# Shaping a nanobody against ribosomal protein bS6

A glutamate on one strand of the target takes hydrogen bonds from the backbone of a nanobody loop, with a hydrophobic stretch of sheet beside it. The target is small ribosomal subunit protein bS6 from Spirochaetota, possibly a single domain of it. All structures and outcomes here are computed, and none is confirmed by experiment.

Target sequence: MNRKYEIAFLLREGEPTEHALTRIKENLEKNKSSILKEEKSGVRDLAYEIRKKREKFHRAFYYFIKADARIESLPEIERIFKLDEDIIRYMILVEE

Starting nanobody: QVQLQESGGGLVQAGGSLRLSCAASGTVSDIIRMGWYRQAPGKERELVAGIKFFGGATYADSVKSRFTISRDNAKNTVYLQMNSLKPEDTAVYYCAAVVFSPISKIYWGQGTQVTVSS

Numbering runs sequentially along each chain, rather than by an antibody scheme. In the starting model, the glutamate, target E6, meets the binder's CDR2. CDR1 lies by target R44, Y62 and F64, while CDR3 reaches target A8 to L10, Y48 and R89 to M91. Each variant is compared with the reference, the best design so far.

## 1. P102->I

Against the reference, P102->I in CDR3 is predicted to leave binding essentially unchanged. Proline rests against the target loop at L46, Y48 and E49 and against I50, and its backbone hydrogen-bonds to target R89. Isoleucine retains only Y48 and I50, suggesting that the other contacts are dispensable. The reference stays.

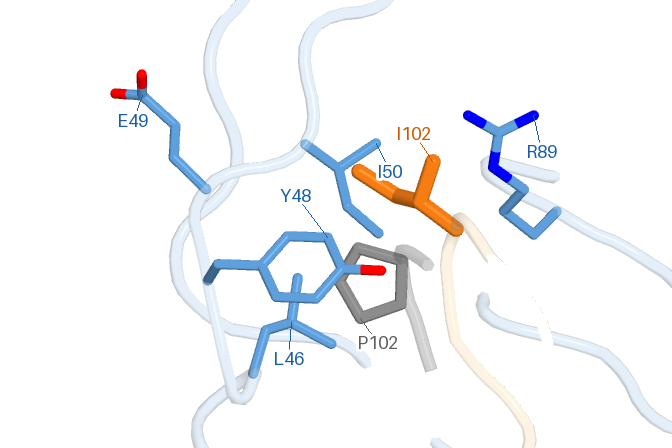
P102->I beside target L46, Y48, E49, I50 and R89, with the old side chain gray, the new one orange and target residues blue. The close-ups each come from a single predicted structure, whose polar contacts are dashed; the text follows the consensus of the predictions, so the two can differ.

## 2. D30->G

When D30->G is introduced into CDR1, predicted binding holds steady. Aspartate leans on target Y62, which glycine only grazes, and binder S104 loses its hydrogen bond to target R89. Neither interaction seems essential here, and D30 is retained.

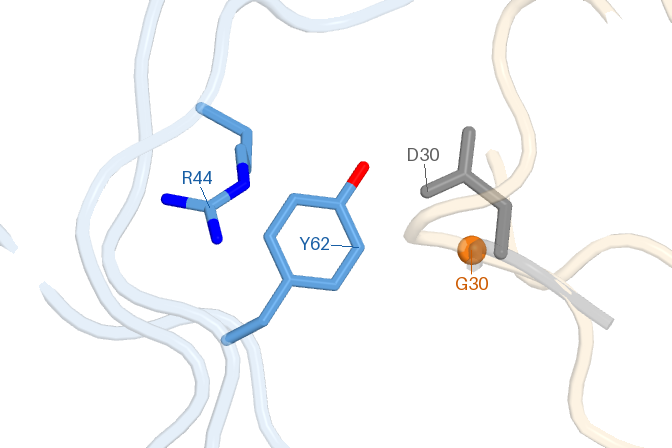
D30->G with target R44 and Y62.

## 3. F100->Y

If F100->Y is introduced into CDR3, binding is expected to weaken greatly. Phenylalanine nestles among target A8, F9, L10, R89, Y90 and M91. With tyrosine, the binder cannot be placed reliably, so its new contacts are unknown. Plausibly, this largely nonpolar patch has no room or partner for the added hydroxyl. F100 stays.

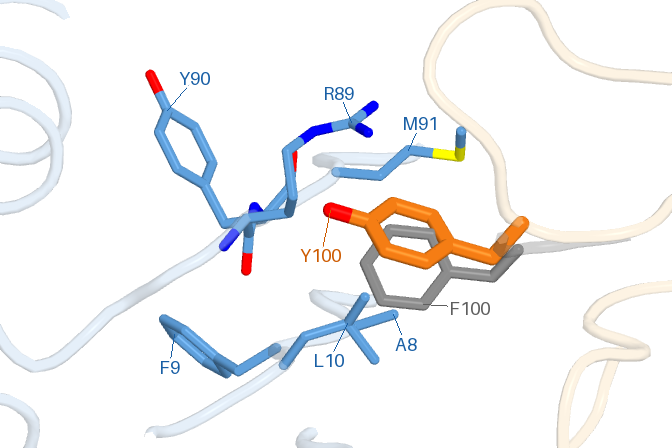
F100->Y with target A8, F9, L10, R89, Y90 and M91.

## 4. F53->R

For F53->R in CDR2, the prediction is better binding. Phenylalanine lies against target E39 and F64. Arginine keeps the F64 contact and the backbone hydrogen bond to target E6, and forms a salt bridge with E39. Its long stem suits an aromatic neighbor and its positive tip an acidic one. That match probably outweighs the hydrogen bonds lost from binder K52 to target V94 and from binder S101 and S104 to target R89. This variant becomes the reference.

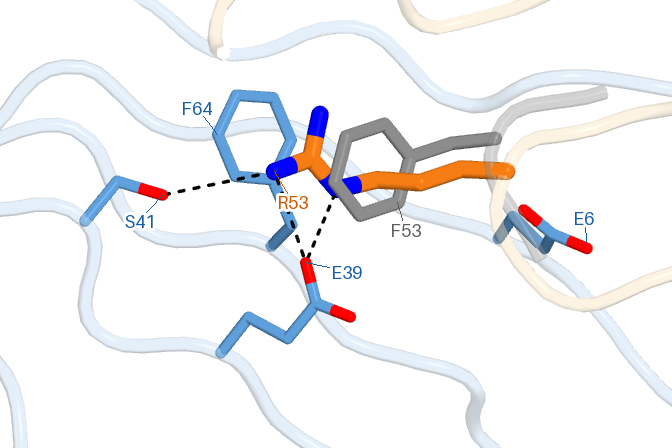
F53->R with target E6, E39, S41 and F64.

## 5. S29->F

Compared with the reference, S29->F in CDR1 is predicted to make a better binder. Serine hydrogen-bonds to target R44, whereas phenylalanine lies against both R44 and Y62. An aromatic face pairs well with arginine and tyrosine, which may explain the gain even though binder D30 loses a salt bridge to R44. F29 is carried forward.

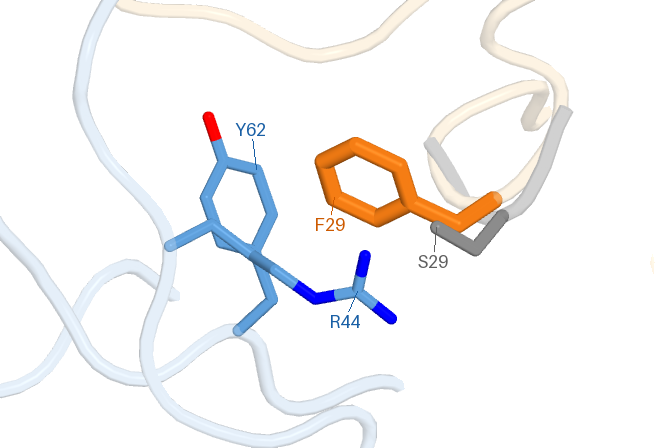
S29->F with target R44 and Y62.

## 6. F29->W

When F29->W enters the reference, computed binding remains about the same. Tryptophan touches the same target residues, R44 and Y62, so the larger ring finds no new partner. Elsewhere, binder F100 gains a backbone hydrogen bond to target R89 and other contacts shift, without net benefit. F29 stays.

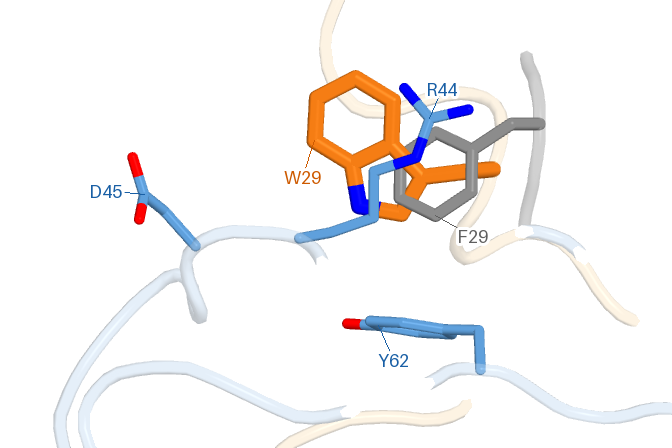
F29->W with target R44, D45 and Y62.

## 7. I32->V and K52->F

If I32->V in CDR1 and K52->F in CDR2 are introduced together, binding is expected to improve. Valine preserves isoleucine's contacts with target F64 and L93. Lysine lies along target E6 and L93 and forms a salt bridge with E95; phenylalanine gives up that bridge but covers E6, L93, V94 and E95. Binder F29 also reaches target S41 and F64, and binder D30 now hydrogen-bonds to target Y62.

Broader nonpolar coverage may be worth more than an exposed ion pair, but neither substitution is tested alone, so the credit belongs to the pair. Both enter the reference.

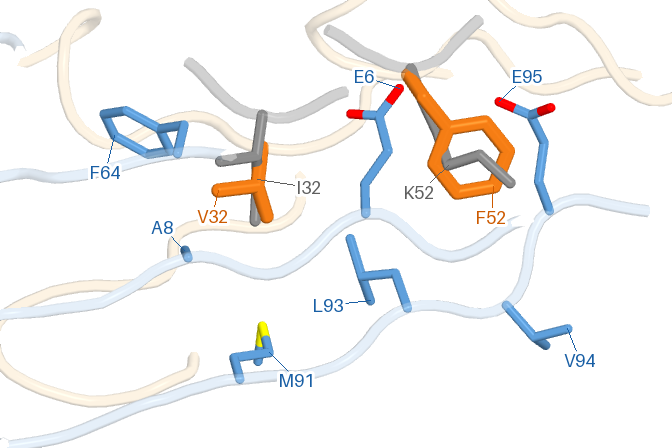
K52->F and I32->V with target E6, A8, F64, M91, L93, V94 and E95.

## 8. Y59->H

For Y59->H in CDR2, the predicted result is no real difference. Tyrosine only brushes target E96, and histidine has no persistent partner, as befits a position at the margin of the interface. Y59 remains.

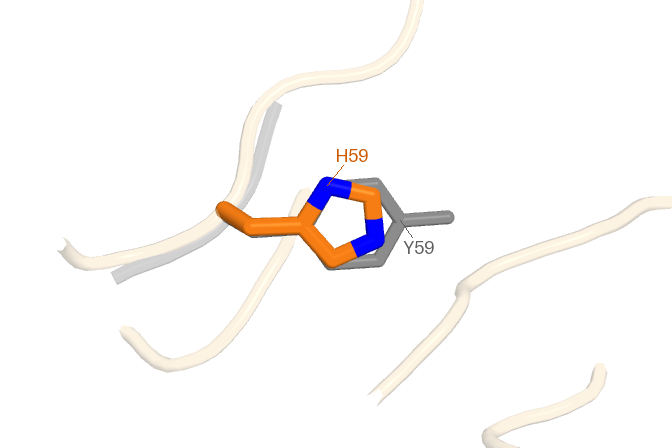
Y59->H, with no target residue close enough to be drawn.

## 9. F29->D

Against the reference, F29->D is predicted to leave an equally good binder. The ring's contacts with target S41, Y62 and F64 disappear, but aspartate stays against R44 and forms a salt bridge with it. Binder V98 and I103 also lose contact with target M91 and Y48, respectively. Charge pairing apparently compensates, suggesting that R44 can be engaged by either an aromatic or an acidic side chain. The reference keeps F29.

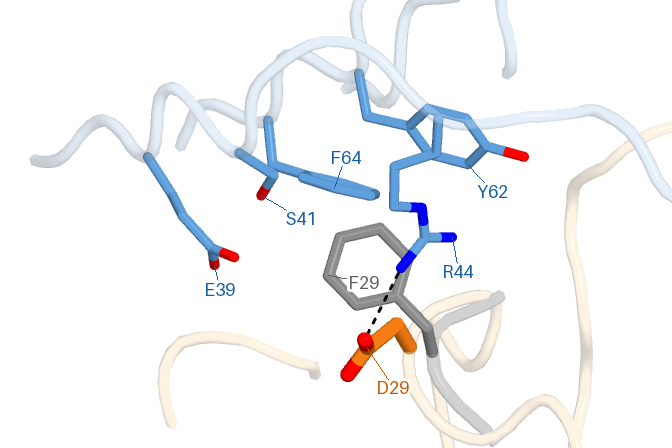
F29->D with target E39, S41, R44, Y62 and F64.

## 10. T58->H

When T58->H is made in CDR2, modelled binding hardly moves. Threonine touches the target's terminal E96, while histidine makes no lasting contact. Chain ends are often mobile, which may make this contact cheap to lose. T58 stays.

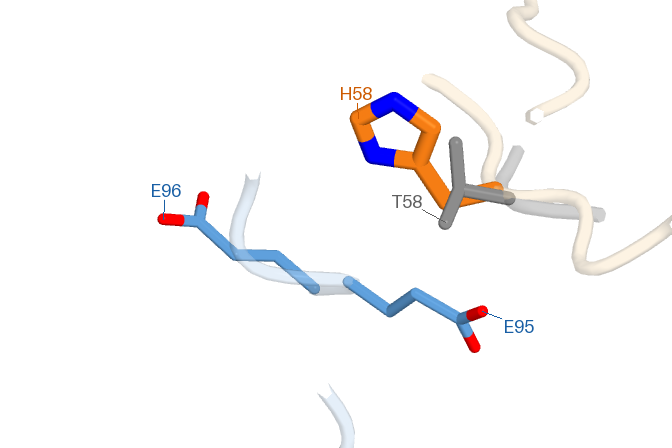
T58->H with target E95 and E96.

## 11. S101->D

If S101->D is introduced into CDR3, binding is expected to stay about the same. Serine sits against target L10 and Y62 and hydrogen-bonds to Y62. Aspartate loses these interactions and only skims target R89, without a salt bridge. The contacts do not explain why this costs so little. S101 is retained.

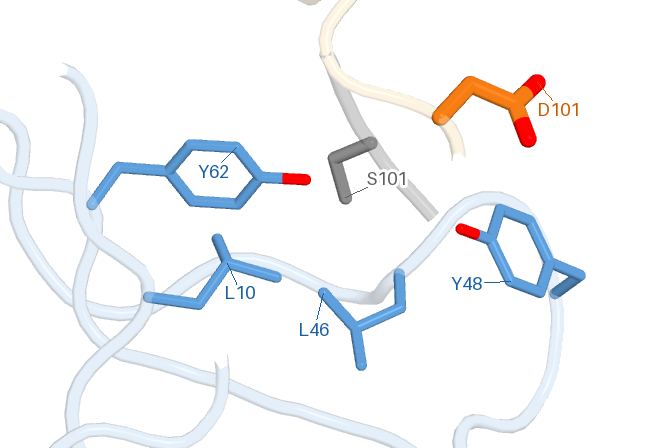
S101->D with target L10, L46, Y48 and Y62.

## 12. P102->A

For P102->A, the prediction is improved binding. Proline now touches target A47, Y48 and I50, and alanine keeps Y48 and I50. Binder S101 regains its backbone hydrogen bond to target R89, although binder F29 withdraws from target S41 and F64, and binder D30 loses its bond to target Y62.

A small residue free of proline's ring may let CDR3 settle more favorably. Isoleucine brings no gain in the earlier background, so removing proline may not suffice by itself. A102 joins the reference.

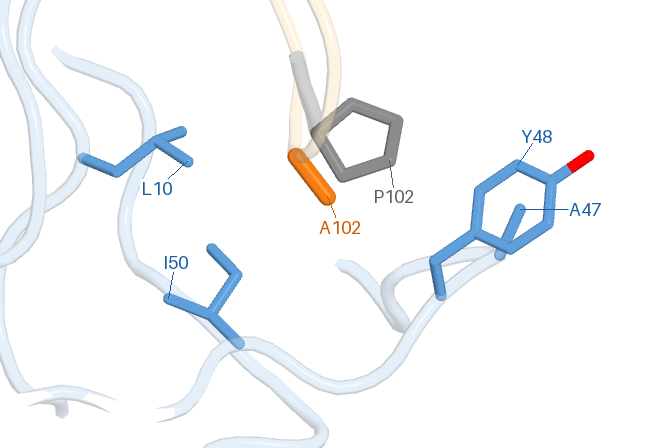
P102->A with target L10, A47, Y48 and I50.

## 13. F29->S and R33->T

Relative to the reference, F29->S with R33->T, both in CDR1, is predicted to give a poorer binder. Position 29 trades its ring contacts with target R44 and Y62 for a hydrogen bond to R44. Binder R33 has no consistent target partner, and threonine there merely grazes target L93. Binder D30 regains a salt bridge to R44, which does not rescue the variant. Losing the ring fits the earlier gain from S29->F, but either substitution could contribute. Neither is kept.

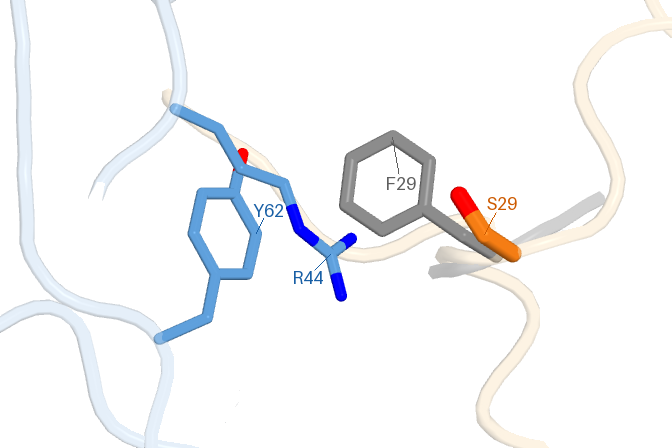
F29->S with target R44 and Y62.

## 14. R33->G

When R33->G is introduced alone, predicted binding declines. Neither arginine nor glycine holds a contact with the target, and binder D30 even gains one with target Y62, so the contacts do not account for the loss. R33 may support the binder's loops or offer favorable charge near the acidic part of the site. It stays.

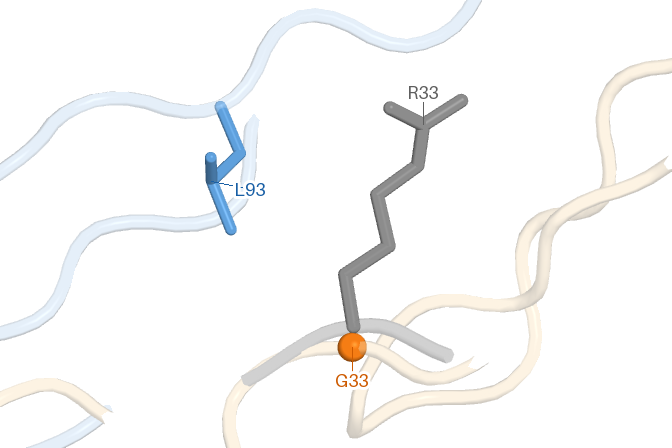
R33->G with target L93.

## 15. F100->N

If F100->N is introduced, binding is expected to weaken. Asparagine hydrogen-bonds to the backbone of target A8 and, through its own backbone, to R89. It still touches A8, R89 and M91 but abandons F9, L10 and Y90. Nearby, binder S101 and S104 lose hydrogen bonds to target Y62 and R89, respectively. Burying a polar amide here probably costs more than its new bonds repay. F100 remains.

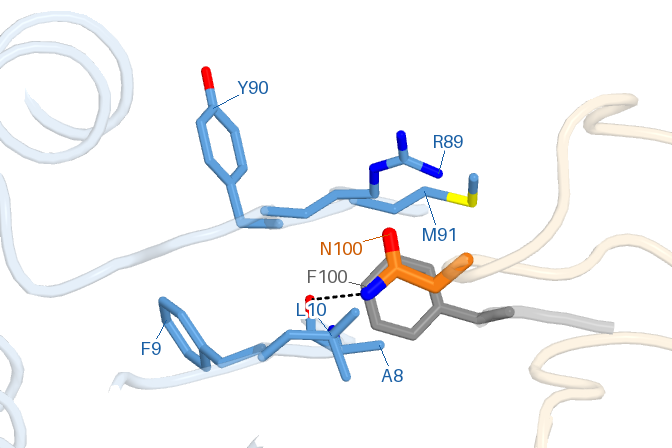
F100->N with target A8, F9, L10, R89, Y90 and M91.

## 16. F100->A and S104->G

For F100->A with S104->G in CDR3, the prediction is little difference. Alanine makes only glancing contact with the patch that phenylalanine fills, and glycine loses serine's hydrogen bond to target R89. Binder A102 leaves target Y48 and I50, while binder V98 and I103 gain contacts with target M91 and R89, respectively.

The loop may rearrange to compensate, though the substitutions cannot be separated. Beside the tyrosine and asparagine results, this suggests that the patch tolerates a missing ring more readily than an added polar group. The reference stands.

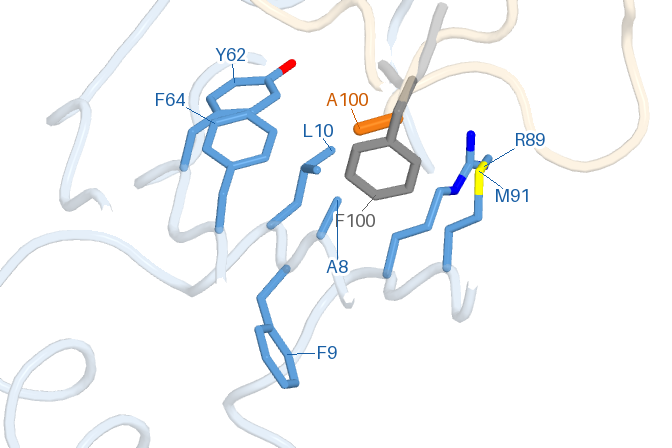
F100->A with target A8, F9, L10, Y62, F64, R89 and M91.

## What the target wants

The best design is variant 12, carrying S29->F, I32->V, K52->F, F53->R and P102->A. It is predicted to bind far better than the starting nanobody, and its interface is modelled with confidence.

Final sequence: QVQLQESGGGLVQAGGSLRLSCAASGTVFDIVRMGWYRQAPGKERELVAGIFRFGGATYADSVKSRFTISRDNAKNTVYLQMNSLKPEDTAVYYCAAVVFSAISKIYWGQGTQVTVSS

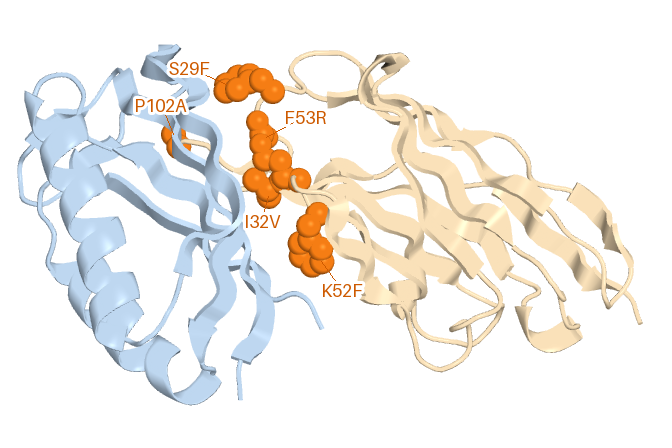
The final complex, with the target pale blue, the binder pale orange and side chains that differ from the start as orange spheres.

In CDR2, the predictions favor arginine at binder position 53, pairing with target E39 while lying against F64. The backbones of binder R53 and F54 hydrogen-bond to target E6. F54, never varied, also spans target K37 to E39 and F64 to K66. Binder F52 and V32, favored as a pair, supply nonpolar cover around target L93.

In CDR1, position 29 does best with an aromatic ring against target R44 and Y62, or with aspartate pairing with R44, rather than serine. Binder R33 is worth keeping despite its lack of steady contact.

In CDR3, the predictions favor a nonpolar residue at position 100, with phenylalanine filling the patch formed by target A8 to L10 and R89 to M91, and a small alanine at 102 beside target Y48 and I50. The substitutions tried at binder positions 30, 58, 59 and 101 make little predicted difference. The changes to avoid are glycine at 33 and polar groups at 100, above all tyrosine.